# Mutating a nanobody against a helix-turn-helix transcriptional regulator

Target, a helix-turn-helix transcriptional regulator: MPIIVDIDVMLAKRKMPVGVLAEKVGITPANLAVLKNGRAKAVRFTTLEALCEVLECQPGDLLRWESADRSHTATPSAGGPHPAVPSTQPTPLES

Starting nanobody, numbered sequentially along the chain: QVQLQESGGGLVQAGGSLRLSCAASGSFGYIETIGWYRQAPGKQRELVAAIRGVSRIEYANSVKGRFTISRDNAANTVYLQMNSLKPEDTAVYYCNVKIDDFGGYEHDYWGQGTQVTVSS

Modelled complex:
């Protein structure tokens, strides 16, 4: 399940265009898009530091973990009558 | 890959000034450190000035107060303003970048160097 560098929330909070972030950090918009689109295999702490400094945030504001199971929580069914079970799964989430 | 183009070296009298430029071009992730090193004949290469991250600046003690490093992020260019030059500043000055390539490695690139000669 991927870790995502999610800068969009902080860009919105700061009302900062993505091009302004790129210029202040010293990175091209294309390379910033590599981070946004999940194509980076890694990011160094120095890169996170630069993003945090310009966006005035913490690393936890930029890093998200997304579960693949959220996109597949609909009942899997074969064809024919699909018994939609109306029971809620008892999965209490602690956060 | 990164290509570094240095300019601005030359011959100058003691007490004079020079401004070095280094432009970075090519395909790279994030430049996490950019700066200047120098090497005089028969000596080891030494740090002169660097910008680490967005705003952290480091100078060698021997140049503090005389040299100023600055950066134009839109042009991917770093500058070294060298004032009050001394014969001891005579060296080849090298641009250096350290890059996060988003693949888990830091990559280290060097320019070809520009000669600075300070006559007494």
């Amino acid at each position: 399940m991927p870790i995502i560098v999610d800068i969009d929330v902080m860009l919105a909070k700061r009302k900062m265009p993505v091009g302004v972030l790129a210029e202040k950090v010293g990175i091209t918009p294309a390379n910033l898009a590599v981070l946004k689109n999940g194509r980076a295999k890694a990011v160094r702490f120095t890169t996170l530091e630069a993003l945090c400094e310009v966006l005035e945030c913490q690393p936890g504001d930029l890093l998200r973990w997304e579960s693949a199971d959220r996109s597949h929580t609909a009942t899997p069914s074969a064809g024919g009558p699909h018994p939609a079970v109306p029971s809620t799964q008892p999965t209490p989430l602690e956060s | 890959q990164v290509q570094l183009q240095e300019s601005g070296g030359g011959l100058v009298q003691a007490g004079g000034s020079l401004r070095l430029s280094c432009a970075a071009s090519g395909s790279f992730g994030y430049i996490e450190t950019i700066g200047w090193y120098r090497q005089a004949p028969g000596k080891q290469r030494e740090l002169v000035a660097a910008i680490r991250g967005v705003s952290r600046i480091e100078y060698a003690n021997s140049v503090k107060g005389r040299f100023t490093i600055s950066r134009d992020n839109a042009a991917n260019t770093v500058y070294l303003q060298m004032n009050s030059l001394k014969p001891e500043d005579t060296a080849v000055y090298y641009c250096n970048v350290k890059i996060d390539d988003f693949g888990g490695y830091e990559h280290d690139y060097w320019g070809q160097g520009t000669q600075v000669t300070v006559s007494s």

Binding was never measured; every structure and outcome here is a computed prediction.

## Variant 1

The binder was mutated from Gly29 to Pro, Ser55 to Asn and Gly103 to Glu. Gly29 (CDR1) had a backbone hydrogen bond to target Asn31, Ser55 (CDR2) hydrogen-bonded to target Glu53, and Gly103 (CDR3) grazed target Lys41 and Ala42.

The mutations were predicted to hurt binding, so the starting design remained the baseline. Pro29 kept the backbone bond, and salt bridges formed from Glu103 to target Lys41 and from binder Arg52 to target Glu49. However, Asn55 lost the bond to Glu53, and binder Tyr30 and Val54 lost some packing, which may have outweighed the new charge pairs.

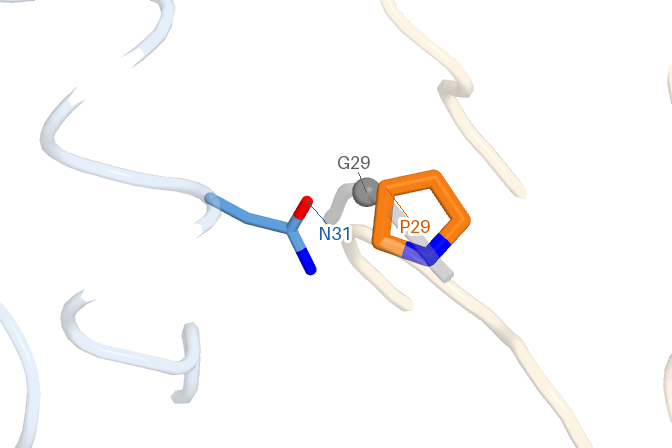
Gly29 to Pro near target Asn31, with the old side chain gray, the new one orange and the target blue. Each close-up shows one of several predicted models, with close polar atoms joined by dashes; the discussion ignores those that don't recur across predictions.

## Variant 2

This variant changed Gly29 to Arg, Phe102 to Tyr and Tyr105 to Leu. Gly29 bonded to target Asn31, and Tyr105 brushed target Arg44. Phe102, in CDR3, nestled against target Asn31, Val34, Leu35 and Ala40, with backbone hydrogen bonds to Lys41 and Ala42.

When these were made, predicted binding fell sharply, and the baseline stood. No reliable complex emerged. Tyrosine's hydroxyl may have suited the largely nonpolar site poorly, though the other mutations could also be responsible.

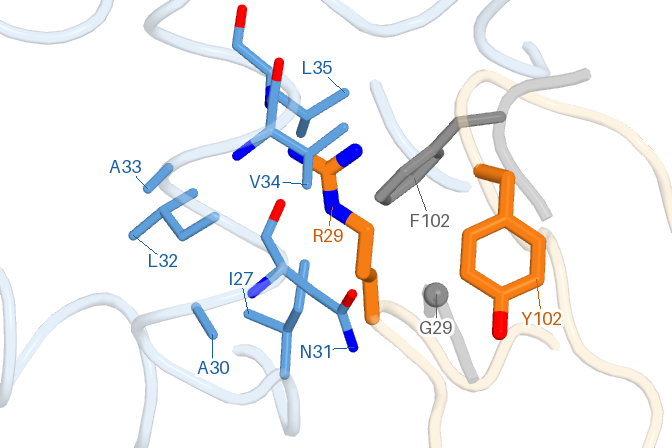
Phe102 to Tyr and Gly29 to Arg, overlaid on the baseline pose near target Asn31, Val34 and Leu35.

## Variant 3

Arg56 to Asn was paired with Asp100 to Glu. Arg56 (CDR2) formed a salt bridge with target Glu49. Asp100 (CDR3) lay against target Arg44, hydrogen-bonding to its backbone and to Thr47.

The predicted outcome, relative to the baseline, was a large loss, and the pair was dropped. The binding mode became uncertain. Asparagine cannot form a salt bridge, and glutamate's extra methylene may have misplaced the carboxylate.

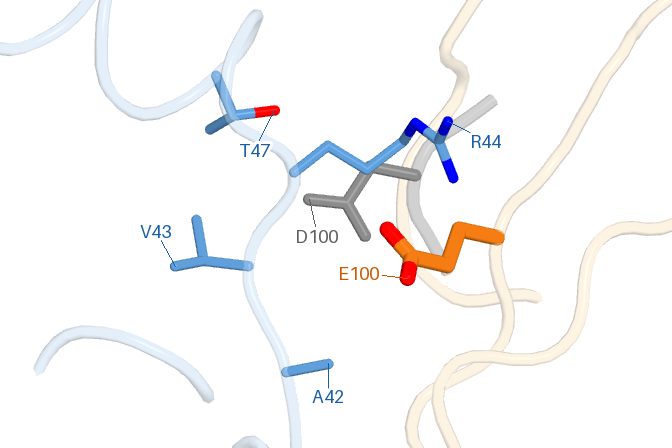
Asp100 to Glu near target Arg44 and Thr47.

## Variant 4

The mutations were Phe28 to Ser, Phe102 to Ser and Glu106 to Tyr. Phe28 (CDR1) bonded through its backbone to target Asn31, Phe102 covered target Val34 and Leu35, and Glu106 (CDR3) formed a salt bridge with target Arg44.

With these installed, the nanobody was predicted to be far inferior, and none was kept. It had no dependable placement, plausibly because a hydrophobic anchor and a charge pair disappeared together.

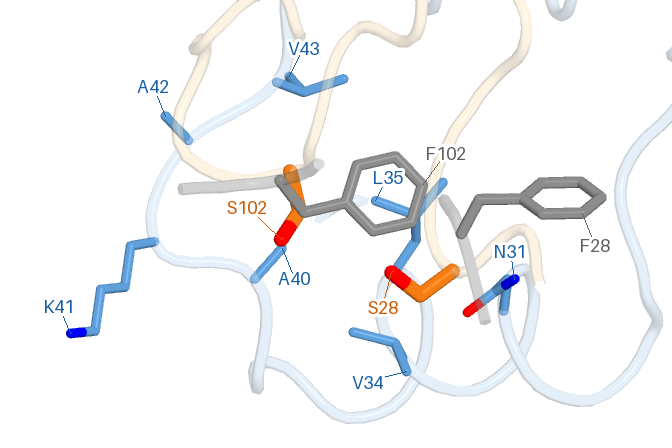
Phe102 to Ser and Phe28 to Ser, overlaid on the baseline pose near target Asn31, Val34 and Leu35.

## Variant 5

Phe28 to Ser was tested alone. The phenylalanine's contact was its backbone hydrogen bond to target Asn31.

The mutation was predicted to help binding, and this variant became the baseline. Ser28 only skimmed Asn31, while binder Ser27 took over the backbone bond. The ring had made no steady packing contact with the target, and a small polar residue perhaps let the loop settle more comfortably.

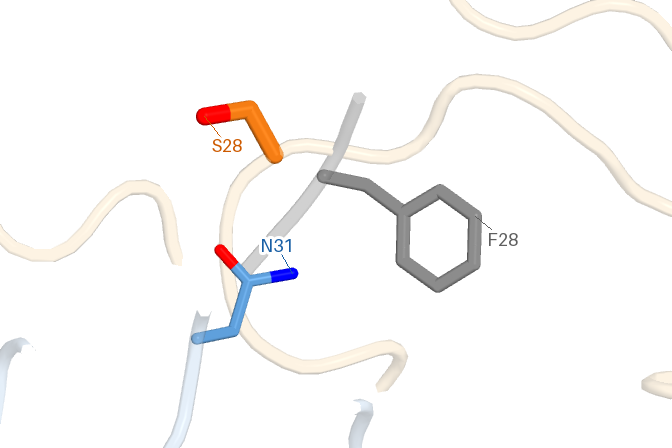
Phe28 to Ser near target Asn31.

## Variant 6

This variant combined Glu32 to Val, Gly103 to Leu and Gly104 to Tyr. Glu32 (CDR1) formed a salt bridge with target Arg44 and a hydrogen bond with Thr46. Both glycines lightly touched target Ala42, and Gly103 also reached Lys41.

Making these changes sent predicted binding far down, leaving the baseline in place. No convincing complex formed. Valine can make neither polar interaction, and bulky replacements for the glycines may have distorted CDR3.

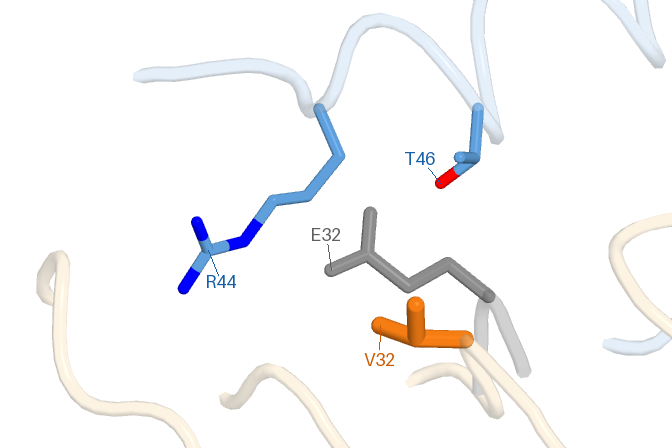
Glu32 to Val near target Arg44 and Thr46.

## Variant 7

Gly29 to Arg accompanied Phe102 to Asp and Tyr105 to Thr. The original residues respectively bonded to target Asn31, filled the site beside target Leu35 and brushed target Arg44.

Against the baseline, the computed result was a heavy loss, and the set was discarded. The nanobody's position was unresolved. Burying a carboxylate among nonpolar side chains is costly, making Asp102 a likely contributor.

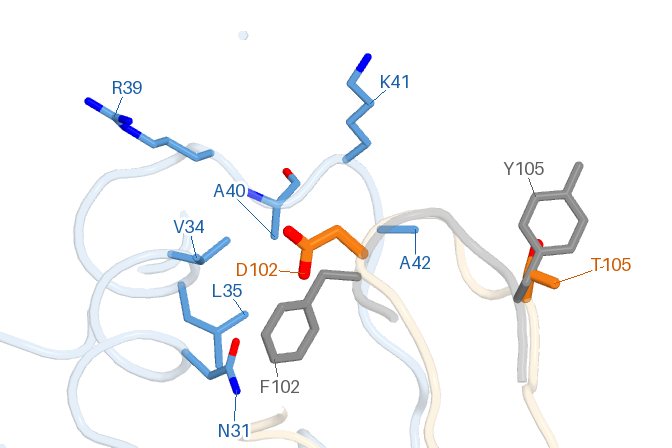
Phe102 to Asp and Tyr105 to Thr, overlaid on the baseline pose near target Val34, Leu35 and Ala40.

## Variant 8

Ser27 to Asp was combined with Phe102 to Tyr. Ser27 supplied a backbone bond to target Asn31, and Phe102 rested against target Val34, Leu35 and Ala40.

Carrying both, the nanobody was expected to be a much poorer binder, so the baseline held. No trustworthy pose remained. Sharing Tyr102 with variant 2 strengthened suspicion of the hydroxyl, without clearing Asp27.

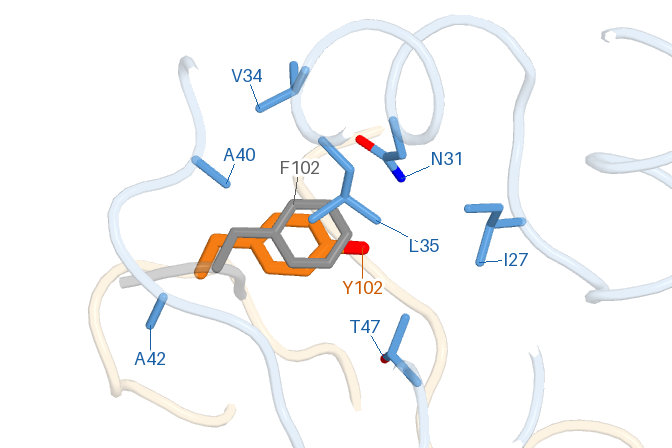
Phe102 to Tyr near target Asn31, Val34, Leu35 and Ala40.

## Variant 9

The only mutation was Gly104 to Arg, at a CDR3 position that just grazed target Ala42.

It was predicted to hurt binding severely and was not retained. This change alone left the complex ill-defined. The loop may need glycine's backbone freedom or lack room for a large side chain, so even a residue with little contact can matter.

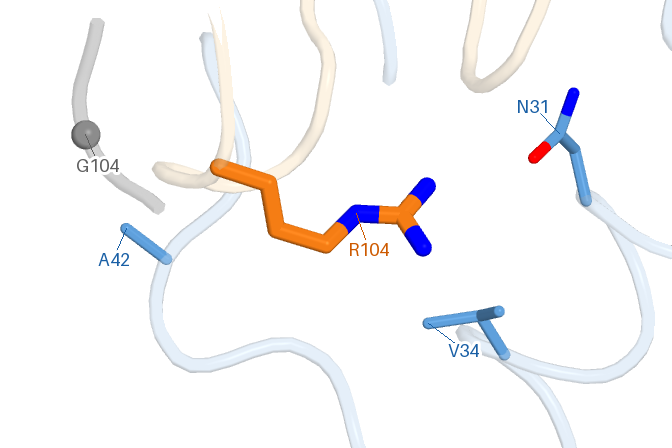
Gly104 to Arg, overlaid on the baseline pose near target Asn31, Val34 and Ala42.

## Variant 10

This variant changed Glu32 to Asp and Gly103 to Asp. Glu32 engaged target Arg44 and Thr46, while Gly103 skimmed target Lys41 and Ala42.

When both were made, predicted binding rose, giving a new baseline. Asp32 kept the salt bridge, lay against Arg44 and Thr46, and moved its hydrogen bond to target Thr47. Asp103 remained peripheral.

Binder Tyr30 gained contact with target Gly26 and a bond to the Val25 backbone, and Ser28 took the Asn31 bond from Ser27. Binder Asn73 lost its bond to target Glu23, and Glu106 lost packing against Arg44. The shorter acid may have seated CDR1 better, but neither mutation was tested alone.

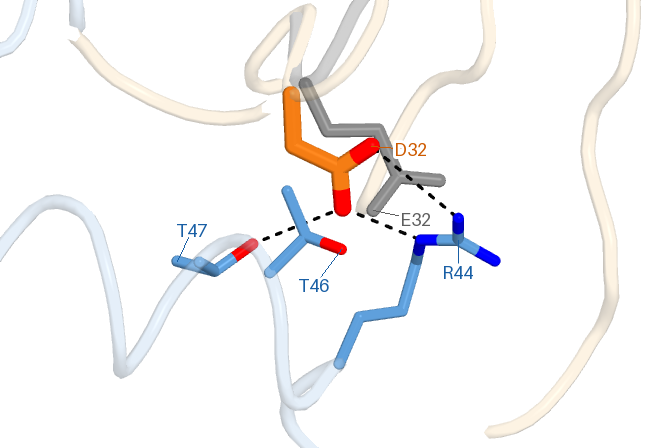
Glu32 to Asp near target Arg44, Thr46 and Thr47.

## Variant 11

The mutations were Tyr30 to Met, Asp32 to Lys and Arg56 to Leu. Tyr30 spanned target Val25, Gly26, Ile27, Thr47 and Ala50. Asp32 and Arg56 paired with target Arg44 and Glu49, respectively.

The modelled outcome was a large loss against the baseline, which was retained. No credible arrangement was found. The ring and both salt bridges were removed, and Lys32 probably faced repulsion from Arg44.

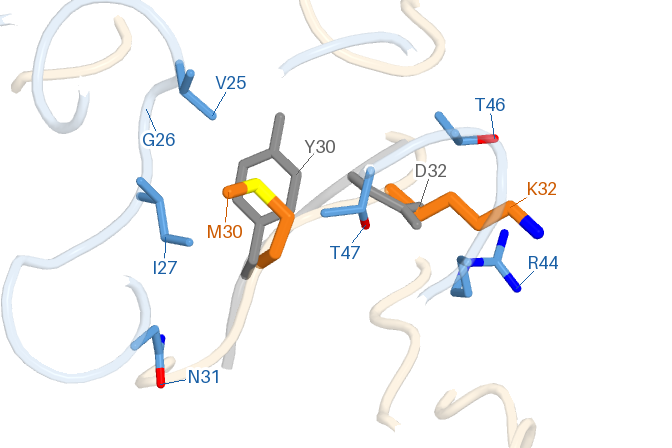
Tyr30 to Met and Asp32 to Lys, overlaid on the baseline pose near target Val25, Ile27 and Arg44.

## Variant 12

Gly29 to Met was joined by Asp100 to Glu and Gly104 to Tyr. Gly29 bonded to target Asn31, Asp100 bonded to target Arg44 and Thr47, and Gly104 bordered target Ala42.

With these in place, the binder was predicted to be greatly inferior and was set aside. Its docking was uncertain. The loss of Gly104 may have sufficed, as in variant 9, leaving the other effects unknown.

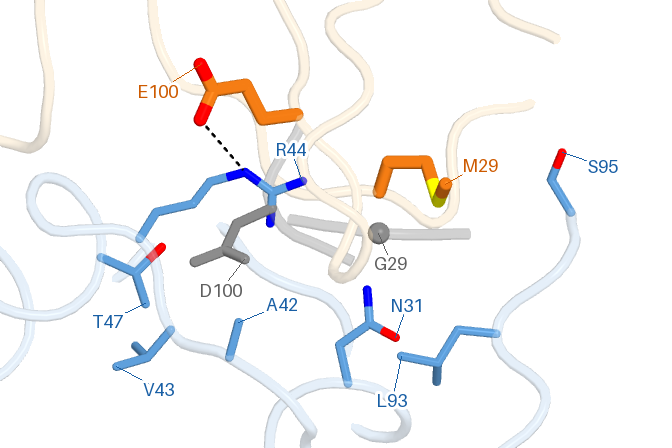
Asp100 to Glu and Gly29 to Met near target Asn31, Arg44 and Thr47.

## Variant 13

This variant carried Asp32 to Asn, Asp100 to Gln and Gly104 to Ile. Both aspartates contacted target Arg44 and Thr47, and Gly104 brushed target Ala42.

The set was predicted to harm binding badly, so the baseline stayed. No well-defined complex remained. Neutral amides probably complemented Arg44 less well than acids, although Gly104 was again replaced too.

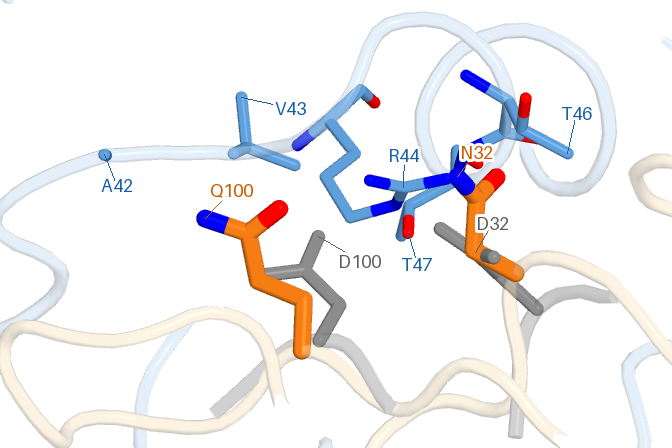
Asp100 to Gln and Asp32 to Asn, overlaid on the baseline pose near target Arg44 and Thr47.

## Variant 14

His107 to Tyr altered a CDR3 residue with no persistent target contact.

Making it lowered predicted binding, and the baseline was unchanged. Tyr107 also stayed clear of the target. Binder Asp32 gained a bond to target Thr46, and Glu106 regained packing against Arg44. However, Ser28 lost its bond to target Asn31, and Tyr30 lost its Val25 bond and Gly26 contact, suggesting an indirect disturbance of CDR1.

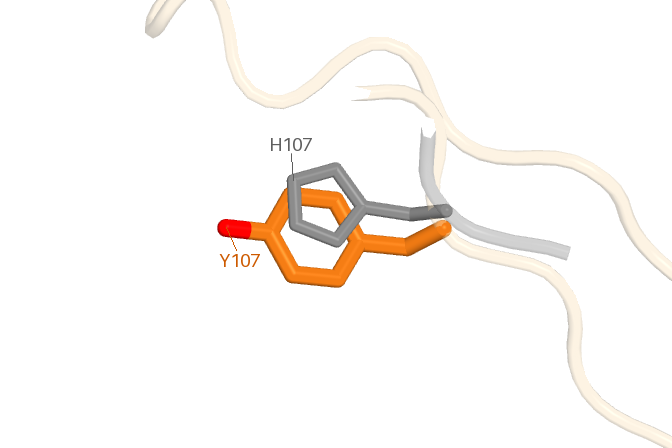
His107 to Tyr, with no target residue close enough to be drawn.

## Variant 15

The mutations were Tyr30 to Leu, Thr33 to Ser and Arg56 to Ser. Tyr30 covered the patch around target Val25 and Ile27, Thr33 grazed target Arg44 and Thr46, and Arg56 paired with target Glu49.

Compared with the baseline, the prediction was a steep loss, and nothing was carried forward. The pose was unreliable. Leucine lacks tyrosine's flat ring and hydroxyl, and Ser56 lacks a charge; either could have mattered.

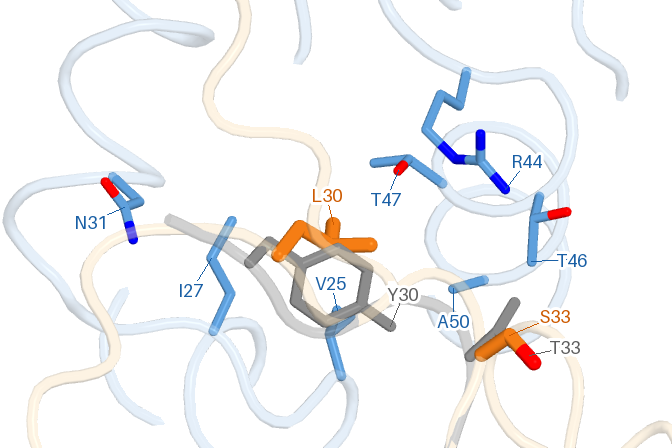
Tyr30 to Leu and Thr33 to Ser, overlaid on the baseline pose near target Val25, Ile27 and Thr46.

## Variant 16

Ser28 to Asn was combined with Arg56 to Gly and Phe102 to Gln. Ser28 bonded to target Asn31, and Arg56 paired with target Glu49. Phe102 occupied its nonpolar site, which now included target Val43.

So mutated, the nanobody was expected to be a far weaker binder and was dropped. It could not be placed with confidence, probably reflecting the missing ring, the missing salt bridge or both.

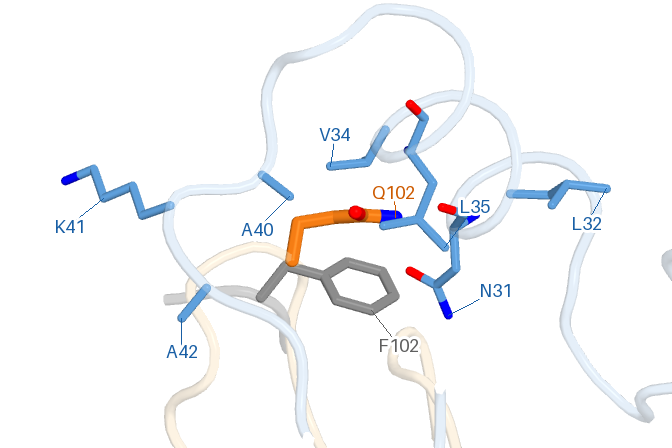
Phe102 to Gln, overlaid on the baseline pose near target Val34, Leu35 and Ala40.

## Variant 17

This variant changed Arg52 to Tyr, Ile57 to Lys and His107 to Tyr. Arg52 (CDR2) lightly touched target Thr46 and Glu49, while Ile57 (CDR2) and His107 had no lasting target contact.

Together they were predicted to help binding, and the variant became the baseline. Tyr52 made the same light contacts, and the other two stayed off the target, so the contacts did not explain the gain. Tyr107 alone had been unfavorable, suggesting that the CDR2 mutations supplied the benefit or altered its effect.

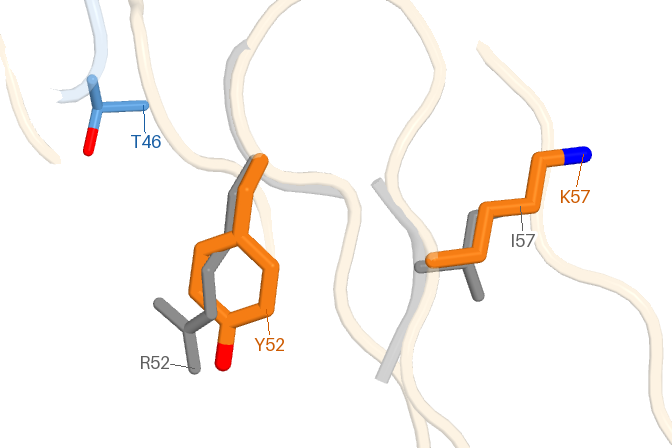
Arg52 to Tyr and Ile57 to Lys near target Thr46.

## Variant 18

Ser28 to Phe and Asp32 to Glu restored two starting residues. Ser28 bonded to target Asn31, and Asp32 engaged target Arg44, Thr46 and Thr47.

When both were reverted, predicted binding went down, so the baseline stood. The Asn31 bond and Arg44 salt bridge survived, but Glu32 bonded to Thr46 instead of Thr47. Binder Val54 gained contact with target Val54, and binder Asn73 regained its bond to target Glu23. Meanwhile, Tyr30 lost its bond to target Val25, and Asp100 lost contact with target Val43. As in variants 5 and 10, the smaller residues appeared to seat CDR1 better.

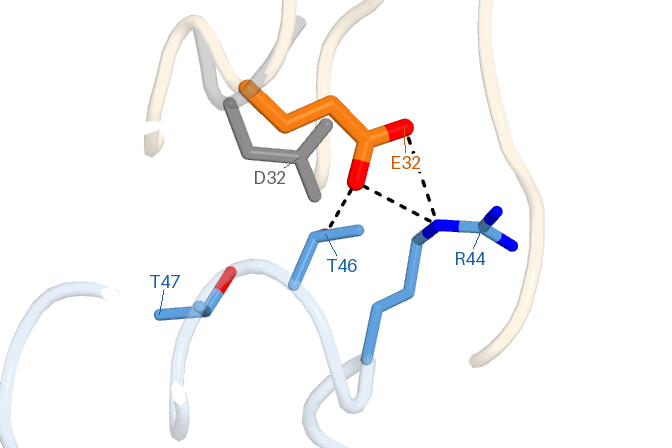
Asp32 to Glu near target Arg44, Thr46 and Thr47.

## Variant 19

Phe102 to Asp was paired with Glu106 to Gln. Phe102 sat against target Val34, Leu35, Ala40 and Val43, and Glu106 formed a salt bridge with target Arg44.

The predicted outcome was a large loss relative to the baseline, and both were rejected. No reliable binding mode remained, plausibly because a charge entered the nonpolar site while another was withdrawn from Arg44.

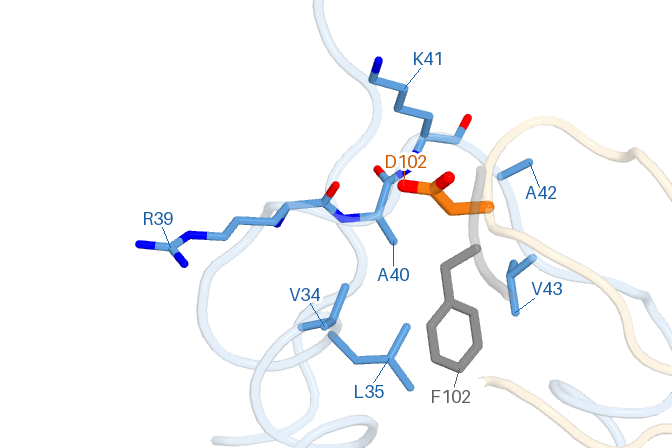
Phe102 to Asp, overlaid on the baseline pose near target Val34, Leu35 and Val43.

## What the target wants from a binder

Variant 17 was the best overall, with a confidently modelled interface and far better predicted binding than the starting design. It carried Phe28 to Ser, Glu32 to Asp, Arg52 to Tyr, Ile57 to Lys, Gly103 to Asp and His107 to Tyr.

Final sequence: QVQLQESGGGLVQAGGSLRLSCAASGSSGYIDTIGWYRQAPGKQRELVAAIYGVSRKEYANSVKGRFTISRDNAANTVYLQMNSLKPEDTAVYYCNVKIDDFDGYEYDYWGQGTQVTVSS

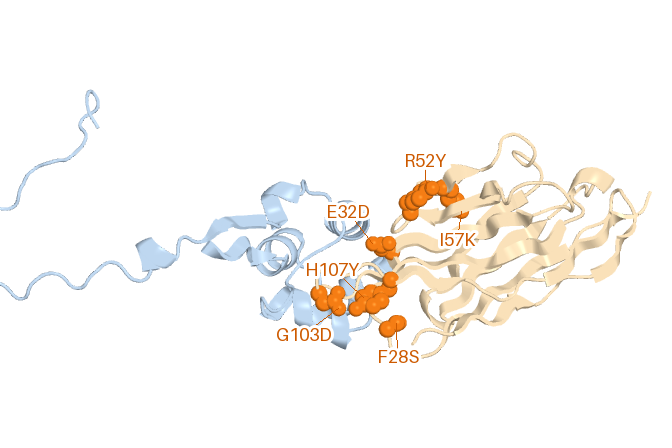
The final complex, with the target pale blue, the binder pale orange and side chains differing from the start as orange spheres.

The predictions favored aromatic side chains at two sites: binder Phe102 against target Val34, Leu35, Ala40 and Val43, and binder Tyr30 across target Val25, Ile27 and Ala50. They also favored acids around target Arg44, with aspartates at binder positions 32 and 100 also bonding to Thr47, and Glu106 adding a salt bridge. Binder Arg56 and Ser55 complemented target Glu49 and Glu53, while small residues at binder positions 28 and 29 offered backbone bonds to target Asn31.

The predictions disfavored polar groups at binder position 102, removal of the charge pairs, and bulk at position 104. Only Ser28 and Gly104 were supported by single-mutation comparisons among these preferences; the rest were inferred from contacts and combined mutations.